# A nanobody against a bacterial TIR domain

The target, from a bacterial TIR domain-containing protein: MIPQEAFLSHSSKNREFVSHLANELRRHGVPVWYSETNILGAQQWHDEIGKALRRCDWFIIVLSPDAVDSMWVKRELIFTLQDQRFEDKILPILYQPCEYTKLSWVLPSFQIINFNDNFEEGCRDLLRVFGLGYIYI

The starting binder, a 116-residue nanobody: EVQLVESGGGLVQAGGSLGLSCSASGLTFSTSIMGWYRQAPGKQREFVARIMSSGSTKYADTVKGRFTISRDNAKNTVYLQMNSLKPEDTAVYYCSSLSLDFDDYWGQGTLVTVSS

The predicted pose of the binder on its target:
Amino acid sequence: MIPQEAFLSHSSKNREFVSHLANELRRHGVPVWYSETNILGAQQWHDEIGKALRRCDWFIIVLSPDAVDSMWVKRELIFTLQDQRFEDKILPILYQPCEYTKLSWVLPSFQIINFNDNFEEGCRDLLRVFGLGYIYI
Amino acid sequence: EVQLVESGGGLVQAGGSLGLSCSASGLTFSTSIMGWYRQAPGKQREFVARIMSSGSTKYADTVKGRFTISRDNAKNTVYLQMNSLKPEDTAVYYCSSLSLDFDDYWGQGTLVTVSS
Repeated sequence: MIPQEAFLSHSSKNREFVSHLANELRRHGVPVWYSETNILGAQQWHDEIGKALRRCDWFIIVLSPDAVDSMWVKRELIFTLQDQRFEDKILPILYQPCEYTKLSWVLPSFQIINFNDNFEEGCRDLLRVFGLGYIYI
Repeated sequence: EVQLVESGGGLVQAGGSLGLSCSASGLTFSTSIMGWYRQAPGKQREFVARIMSSGSTKYADTVKGRFTISRDNAKNTVYLQMNSLKPEDTAVYYCSSLSLDFDDYWGQGTLVTVSS
């Protein structure tokens, strides 16, 4: 089922990867949103991230050592874990090896999509969740 | 203060059944995600089961079909029914919660020993 809009939760230090992933998802007709600015405080989080999370219907979390250390990634994850709109619509993807259970003990209960070894295979596996095939260029 | 108190652990023969309970206090139970982890001697703590506030459940592959997680919001209690127990199920079982205040909470654990 194709998302109305998917929220890409990530560490700002992984933005190059997220930009590449977003372009691939958009090329396949998957609307995505991610913050292009660094969030420095709670008010800015509410004004930008909170509005996007209320609009989106899918949540993709980019797992990396930097994401594990991000209070904003953790806040975004916890919000979606407790929001029924995202039930069965939370997709963890593994960008880099990390101790992601430090973000939440709930994460091992999900099927985690591996982007660590091969980006194109990660995209194929992610797109299959939406019922889409990967289009090679 | 959040407290999670497990009970129901004990010694049981292989093939037997055991029910665990976890009573929660100091949190809003009805909106919390509740779960069970276990730790066998000399091993890392591992995921067993979790139940969302909606009642949606997930299980580790090693226990699927044998264990059932449930909750009673009126009693602030989460349960783990363990059937067809095996010696490899021997572990300390920990209750866990995730509440709206963004903190993870853990109980002290209850020991389950499955004899062959």

Residues are numbered sequentially along each chain, with no antibody numbering scheme. The site combined helical residues of the target, including Ile78, Leu81, Gln82 and Ser109, with loop residues such as Glu87 and Trp105. In the starting model, side chains from all three binder CDRs and the framework gathered around target Trp105. CDR3 also lay against target Ile78 and Gln82, while CDR2 reached Glu87.

None of these binders was made or assayed, so every structure and binding effect is a prediction. Each round applied one or two swaps to the baseline, the best binder up to that point, and was judged against it.

## CDR2 and the surroundings of target Trp105

Round 1 put lysine in place of Arg50, in CDR2, and gave a large predicted loss. The arginine had rested against target Trp105 and hydrogen-bonded to Ser109. With lysine, the complex could not be modelled reliably. Lysine keeps the charge but lacks the flat guanidinium group, which suggests that charge alone was insufficient here.

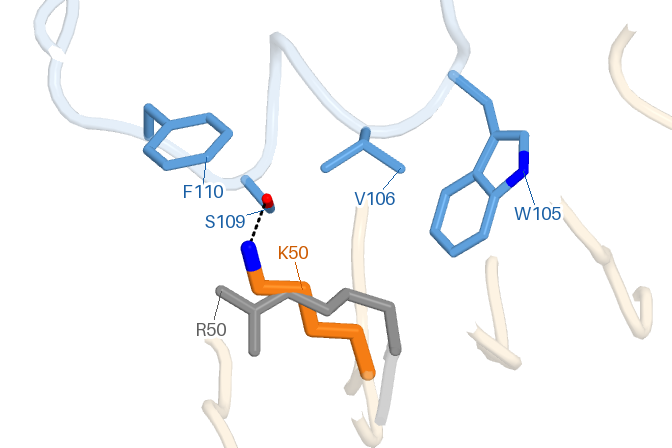
Lysine (orange) in place of Arg50 (gray), with target Trp105, Val106, Ser109 and Phe110 in blue. In every panel, a dashed line is a polar contact in that particular model; the discussion ignores those that don't recur across predictions.

Round 2 tried isoleucine in place of Asp104, in CDR3. Predicted binding was greatly reduced. The aspartate had lain against target Trp105, and the variant had no dependable binding mode. A branched hydrocarbon may have suited this spot poorly, although there were no new contacts to inspect.

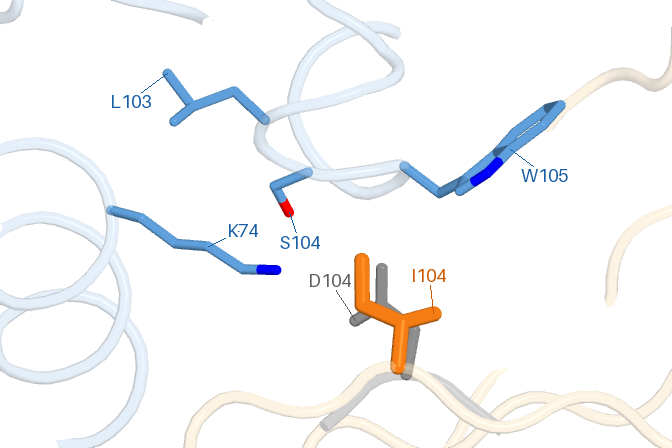
Isoleucine in place of Asp104, near target Leu103, Ser104 and Trp105.

In round 3, phenylalanine in place of Ser54, in CDR2, produced a large predicted gain. The serine's hydrogen bond to target Glu87 gave way to packing against both Gln84 and Glu87, and binder Ser56 also settled against Glu87. Polar side chains have nonpolar stems, and covering these with a ring was probably worth more than one hydrogen bond. This design became the baseline.

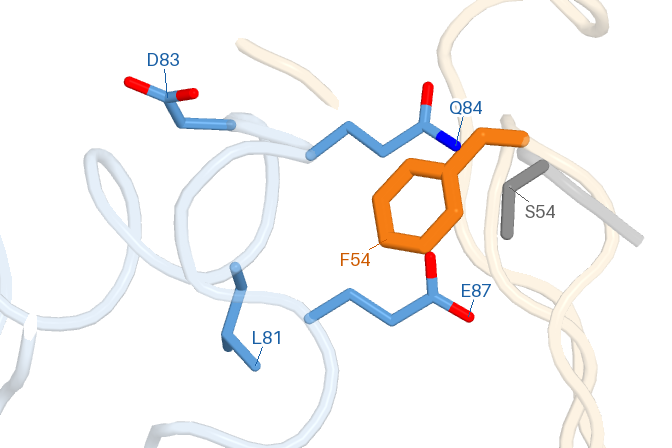
Phenylalanine in place of Ser54, with target Leu81, Asp83, Gln84 and Glu87.

Round 4 placed threonine at the position of Arg50 and was expected to reduce affinity. Threonine still touched target Trp105 but lost the arginine's packing and hydrogen bond with Ser109. Binder Phe47 also left target Pro108, and new contacts from binder Ile33 and Lys58 did not compensate. Arginine's combination of reach and a flat, hydrogen-bonding tip seemed to matter, since neither replacement offered both.

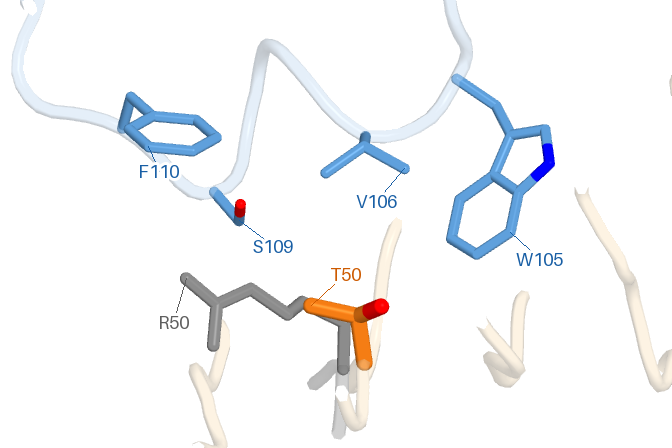
Threonine in place of Arg50, near target Trp105 and Ser109.

## The CDR loops from target Gln82 to Trp105

Round 5 combined serine in place of Gly35, in CDR1, with glycine in place of Ser99, in CDR3. Predicted binding was essentially unchanged. The old residues had only grazed target Trp105 and Gln82, respectively. Ser35 made no lasting contact, and Gly99 brushed target Ile78. Elsewhere, gains at target Leu81 and Gln82 may have offset lost packing on Trp105. The baseline stayed as it was.

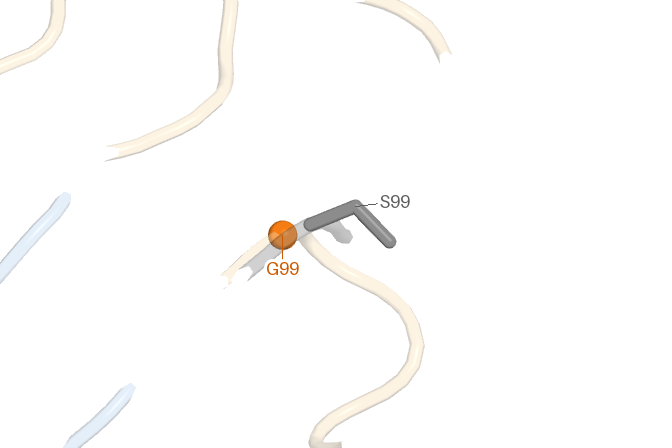
Glycine in place of Ser99, with no target residue near enough to be drawn.

With methionine in place of Asp104, the round 6 design was expected to be a weaker binder. Yet methionine touched target Leu103 and Ser104 as well as Trp105, and binder Thr31 and Ser53 gained hydrogen bonds to target Gln82. These contacts did not explain the loss. Taken with the isoleucine result, it suggested that the position favored an acidic group over a nonpolar one.

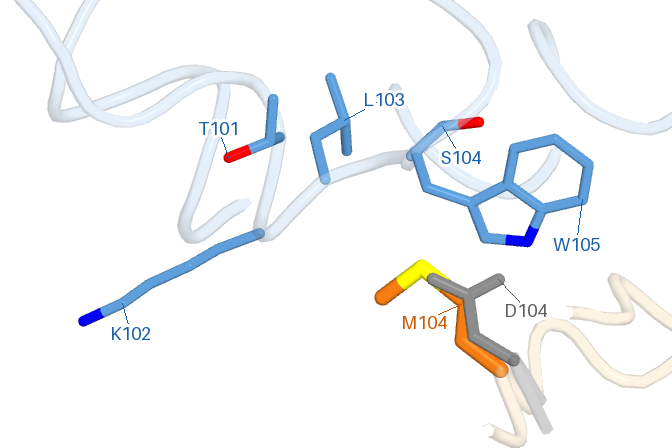
Methionine in place of Asp104, beside target Leu103, Ser104 and Trp105.

Round 7, tyrosine in place of Lys58 in CDR2, brought a predicted loss. The lysine's salt bridge with target Asp88 became a hydrogen bond from a neutral side chain. A few contacts formed elsewhere, while binder Phe47 and Ser56 lost their packing on target Pro108 and Glu87. A positive charge probably suited this acidic stretch better than a hydroxyl did.

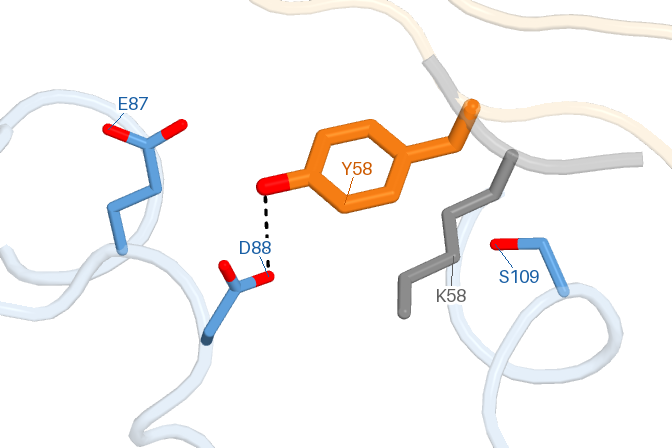
Tyrosine in place of Lys58, with target Glu87, Asp88 and Ser109.

Glutamate in place of Thr31, in CDR1, made no appreciable difference to predicted binding in round 8. The threonine had barely reached target Gln82, and the glutamate found no steady partner. The side chain apparently lay too far out for its charge to matter, and the swap was not kept.

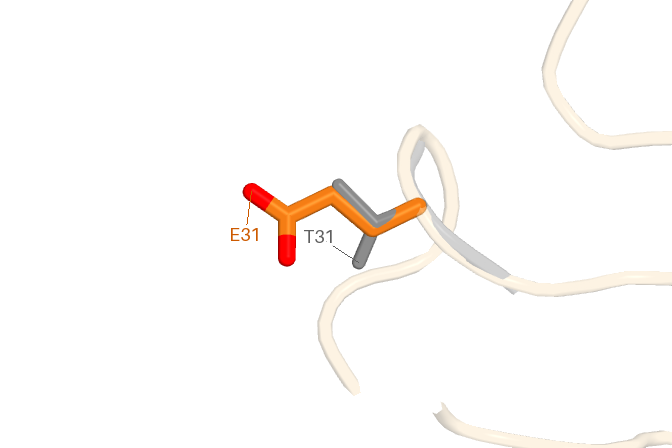
Glutamate in place of Thr31, with no target residue within drawing range.

Round 9 paired valine in place of Thr31 with threonine in place of Ser99, and predicted binding stayed about level. Both positions skimmed target Gln82 before and after, with Thr99 also brushing Ile78. Such glancing contacts probably gave a changed hydroxyl or methyl group little to act on. Neither swap was retained.

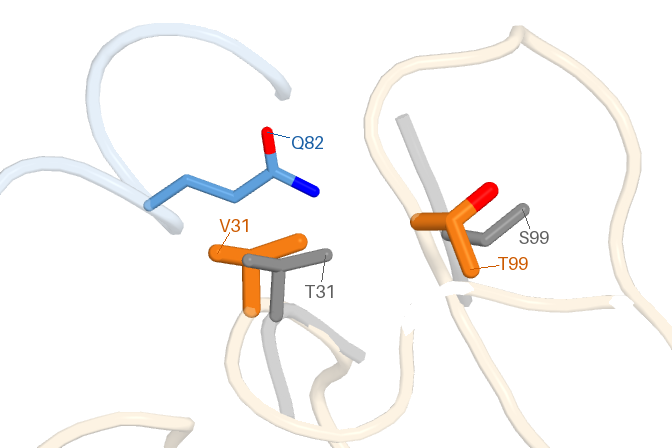
Valine in place of Thr31 and threonine in place of Ser99, with target Gln82.

## CDR3 between target Lys74 and Trp105

Round 10 tested isoleucine in place of Phe102, with no real change in predicted binding. The ring had rested on target Ile78, whereas isoleucine leaned on Lys74. Both residues hydrogen-bonded to target Lys74 through their backbone, so the ring appeared dispensable. The baseline kept phenylalanine.

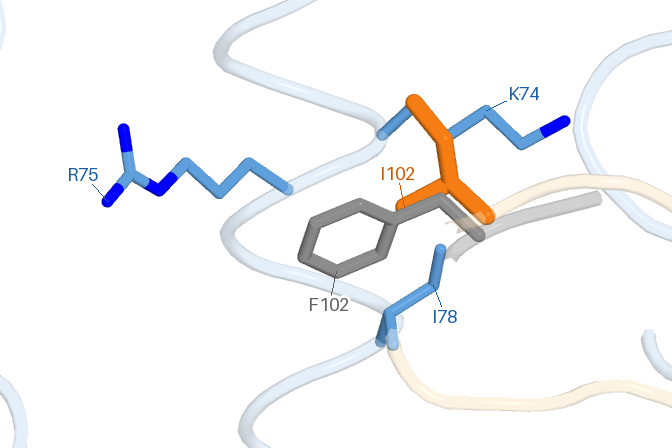
Isoleucine in place of Phe102, near target Lys74, Arg75 and Ile78.

Round 11 introduced serine in place of Leu100 and glutamate in place of Asp104. Together they were expected to enhance affinity. Leucine had packed against target Gln82, while serine only grazed Gln82 and Ile78. Glutamate kept the aspartate's contact with target Trp105, added packing on Ser104, and hydrogen-bonded to Ser104 and the Trp105 backbone. Binder Leu98 also reached target Val106, and the backbone of binder Thr31 bonded to target Gln82.

One extra methylene plausibly brought the carboxylate within reach of its partners, but neither swap was tested alone, so the credit belonged to the pair. Both entered the baseline.

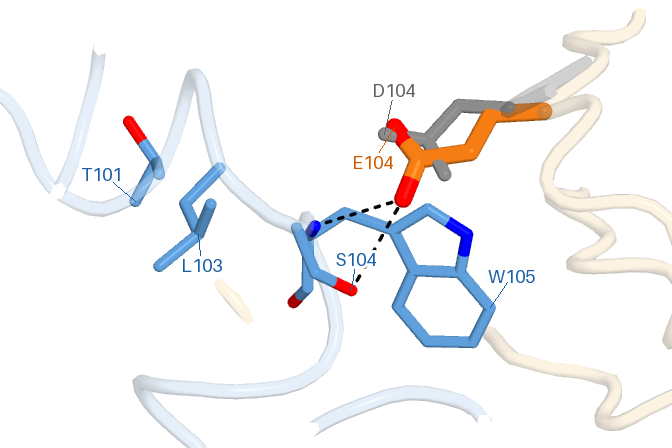
Glutamate in place of Asp104, beside target Leu103, Ser104 and Trp105.

In round 12, aspartate in place of Ser97 was expected to make a much weaker binder. The serine's backbone had hydrogen-bonded to target Trp105, but the aspartate held no stable contact. Binder Ile33 and Arg50 also came away from Trp105, and new hydrogen bonds from other CDR3 residues did not make up the difference. The larger, charged side chain may have displaced the backbone, showing how a swap can cost a bond that the side chain itself never made.

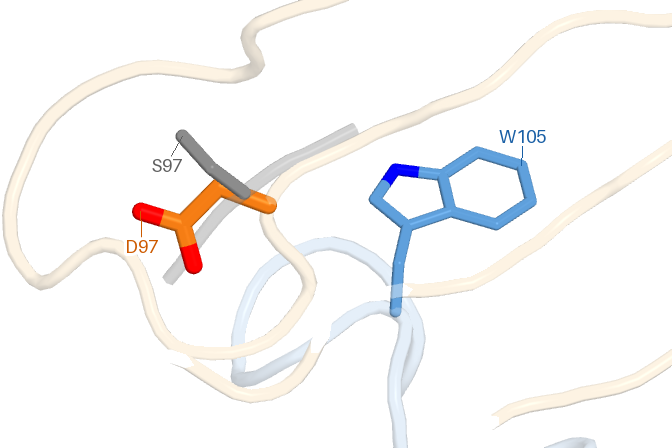
Aspartate in place of Ser97, with target Trp105.

Alanine in place of Ser96 left predicted binding much the same in round 13. Both small residues sat against target Trp105, which implied that the hydroxyl contributed little. Serine remained in the baseline.

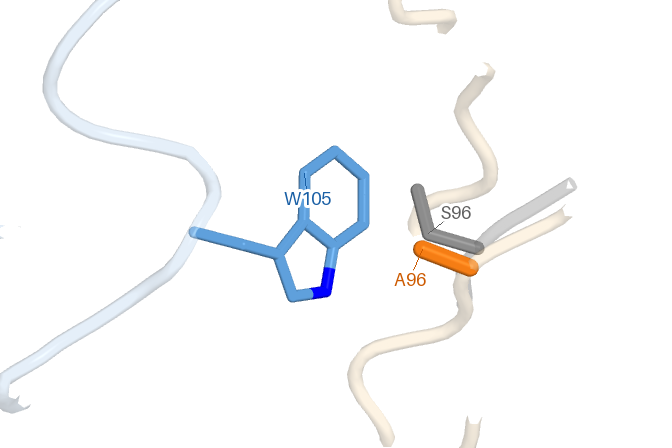
Alanine in place of Ser96, with target Trp105.

Round 14 put glycine in place of Phe102, and predicted binding was improved. In the baseline of this round, the ring lay on target Arg75 and Ile78. Glycine gave up that packing and made a backbone hydrogen bond to Lys74. The bond alone was an incomplete explanation, because phenylalanine and isoleucine had both made it in round 10. Glycine's flexibility may have let the loop settle with less strain. The swap was carried forward.

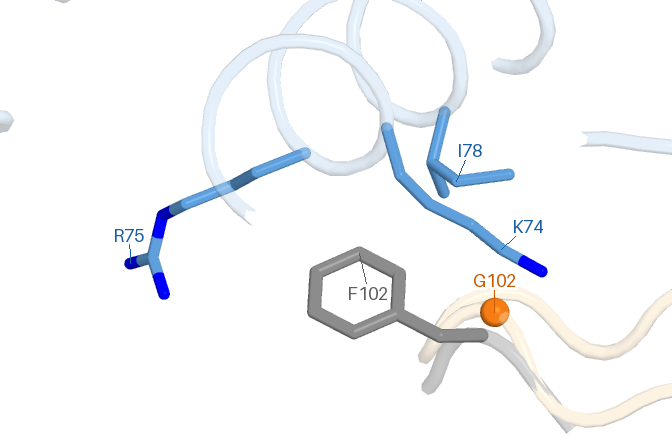
Glycine in place of Phe102, near target Lys74, Arg75 and Ile78.

Round 15 used tyrosine in place of Glu104, for a predicted loss. The ring touched target Trp105 but lost the glutamate's packing on Ser104 and its hydrogen bonds to Ser104 and the Trp105 backbone. Aromatic contact seemed a poor substitute for a well-placed carboxylate.

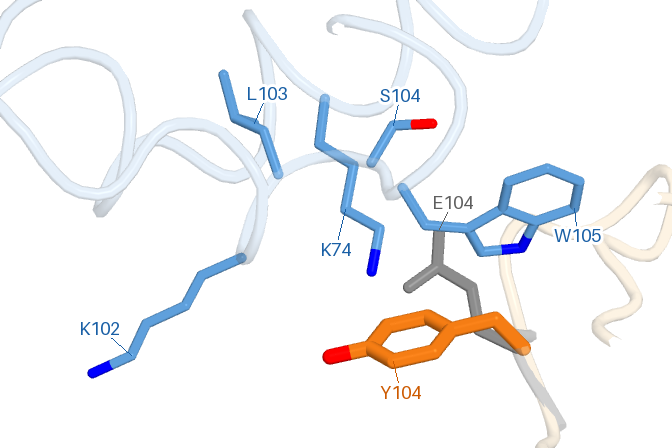
Tyrosine in place of Glu104, near target Leu103, Ser104 and Trp105.

Round 16 joined aspartate in place of Ser56, in CDR2, with arginine in place of Glu104. Predicted binding was sharply reduced. Asp56 still touched target Glu87, but it lost the serine's hydrogen bond and set a negative charge near Glu87 and Asp88. Arg104 stayed against target Trp105 and traded the glutamate's hydrogen bonds for one to the backbone of target Thr101. Binder Leu98 also left target Val106. Charge repulsion and lost bonds could both have contributed, and their shares could not be separated.

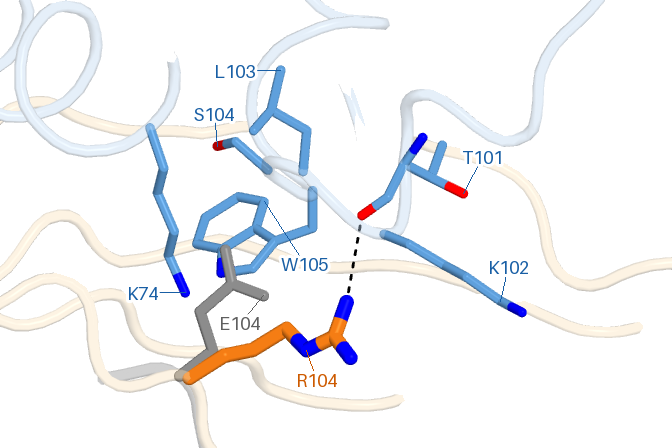
Arginine in place of Glu104, with target Thr101, Lys102, Ser104 and Trp105.

## The binder surface facing target Trp105 and Val106

Round 17 set tyrosine in place of Ser96, and predicted binding was about unchanged. Tyrosine kept the contact with target Trp105 and added a hydrogen bond to the Val106 backbone. Binder Arg45 came against Trp105, but binder Ile33 and Arg50 lost it, and binder Ser53 lost its bond to target Gln82. The ring seemed to redistribute contacts without a net benefit, and it was not adopted.

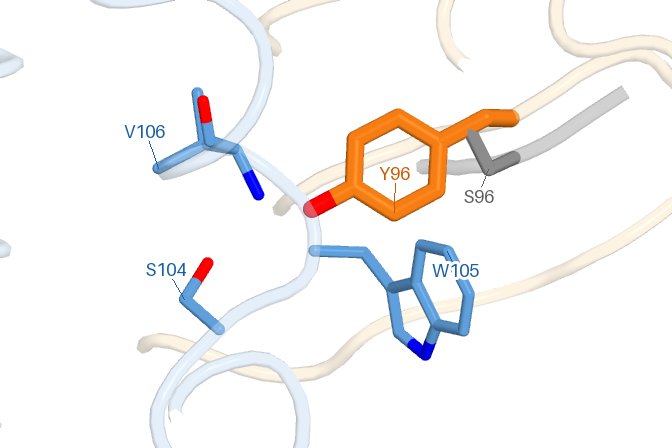
Tyrosine in place of Ser96, with target Ser104, Trp105 and Val106.

Phenylalanine in place of Gly35 was likewise neutral for predicted binding in round 18. Glycine had scarcely touched target Trp105. The ring packed on target Val106, while binder Ile33, Arg50 and Ser96 all lost contact with Trp105. The gain and losses apparently cancelled, and the baseline kept glycine.

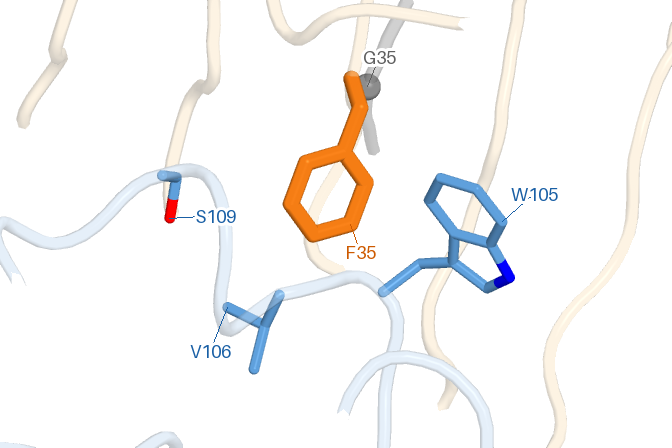
Phenylalanine in place of Gly35, with target Trp105, Val106 and Ser109.

## The complete interface

The best design overall came from round 14: EVQLVESGGGLVQAGGSLGLSCSASGLTFSTSIMGWYRQAPGKQREFVARIMSFGSTKYADTVKGRFTISRDNAKNTVYLQMNSLKPEDTAVYYCSSLSSDGDEYWGQGTLVTVSS

It carried phenylalanine in place of Ser54, serine in place of Leu100, glycine in place of Phe102 and glutamate in place of Asp104. Its interface was modelled with confidence, and it was expected to be a much stronger binder than the starting nanobody.

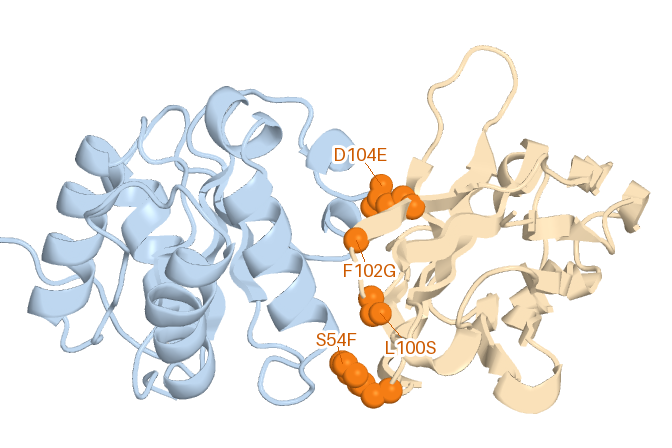
The whole final complex, with the target in pale blue, the binder in pale orange and the side chains that differ from the start as orange spheres.

## What the target wants from a binder

The predictions favored a close enclosure of target Trp105, formed by binder Ile33, Tyr37, Arg50, Ser96, Leu98, Glu104 and Trp106, with a backbone hydrogen bond from Ser97. Position 50 did best with arginine, which also reached target Ser109. Position 104 favored an acid, with glutamate, introduced alongside Ser100, bonding to target Ser104 and the Trp105 backbone.

At the target's Gln84, Glu87 and Asp88, the models favored an aromatic ring at binder position 54, a small neutral hydrogen-bonding residue at 56 and a positive charge at 58. Near target Lys74, they preferred glycine at binder position 102. Binder positions 31, 35, 96 and 99 tolerated the swaps tried without a predicted gain.

The predictions argued against replacing Arg50, even with lysine, against tyrosine at 58 and against aspartate at 97. They also disfavored nonpolar or aromatic side chains at 104, and the pairing of arginine there with an acid at 56.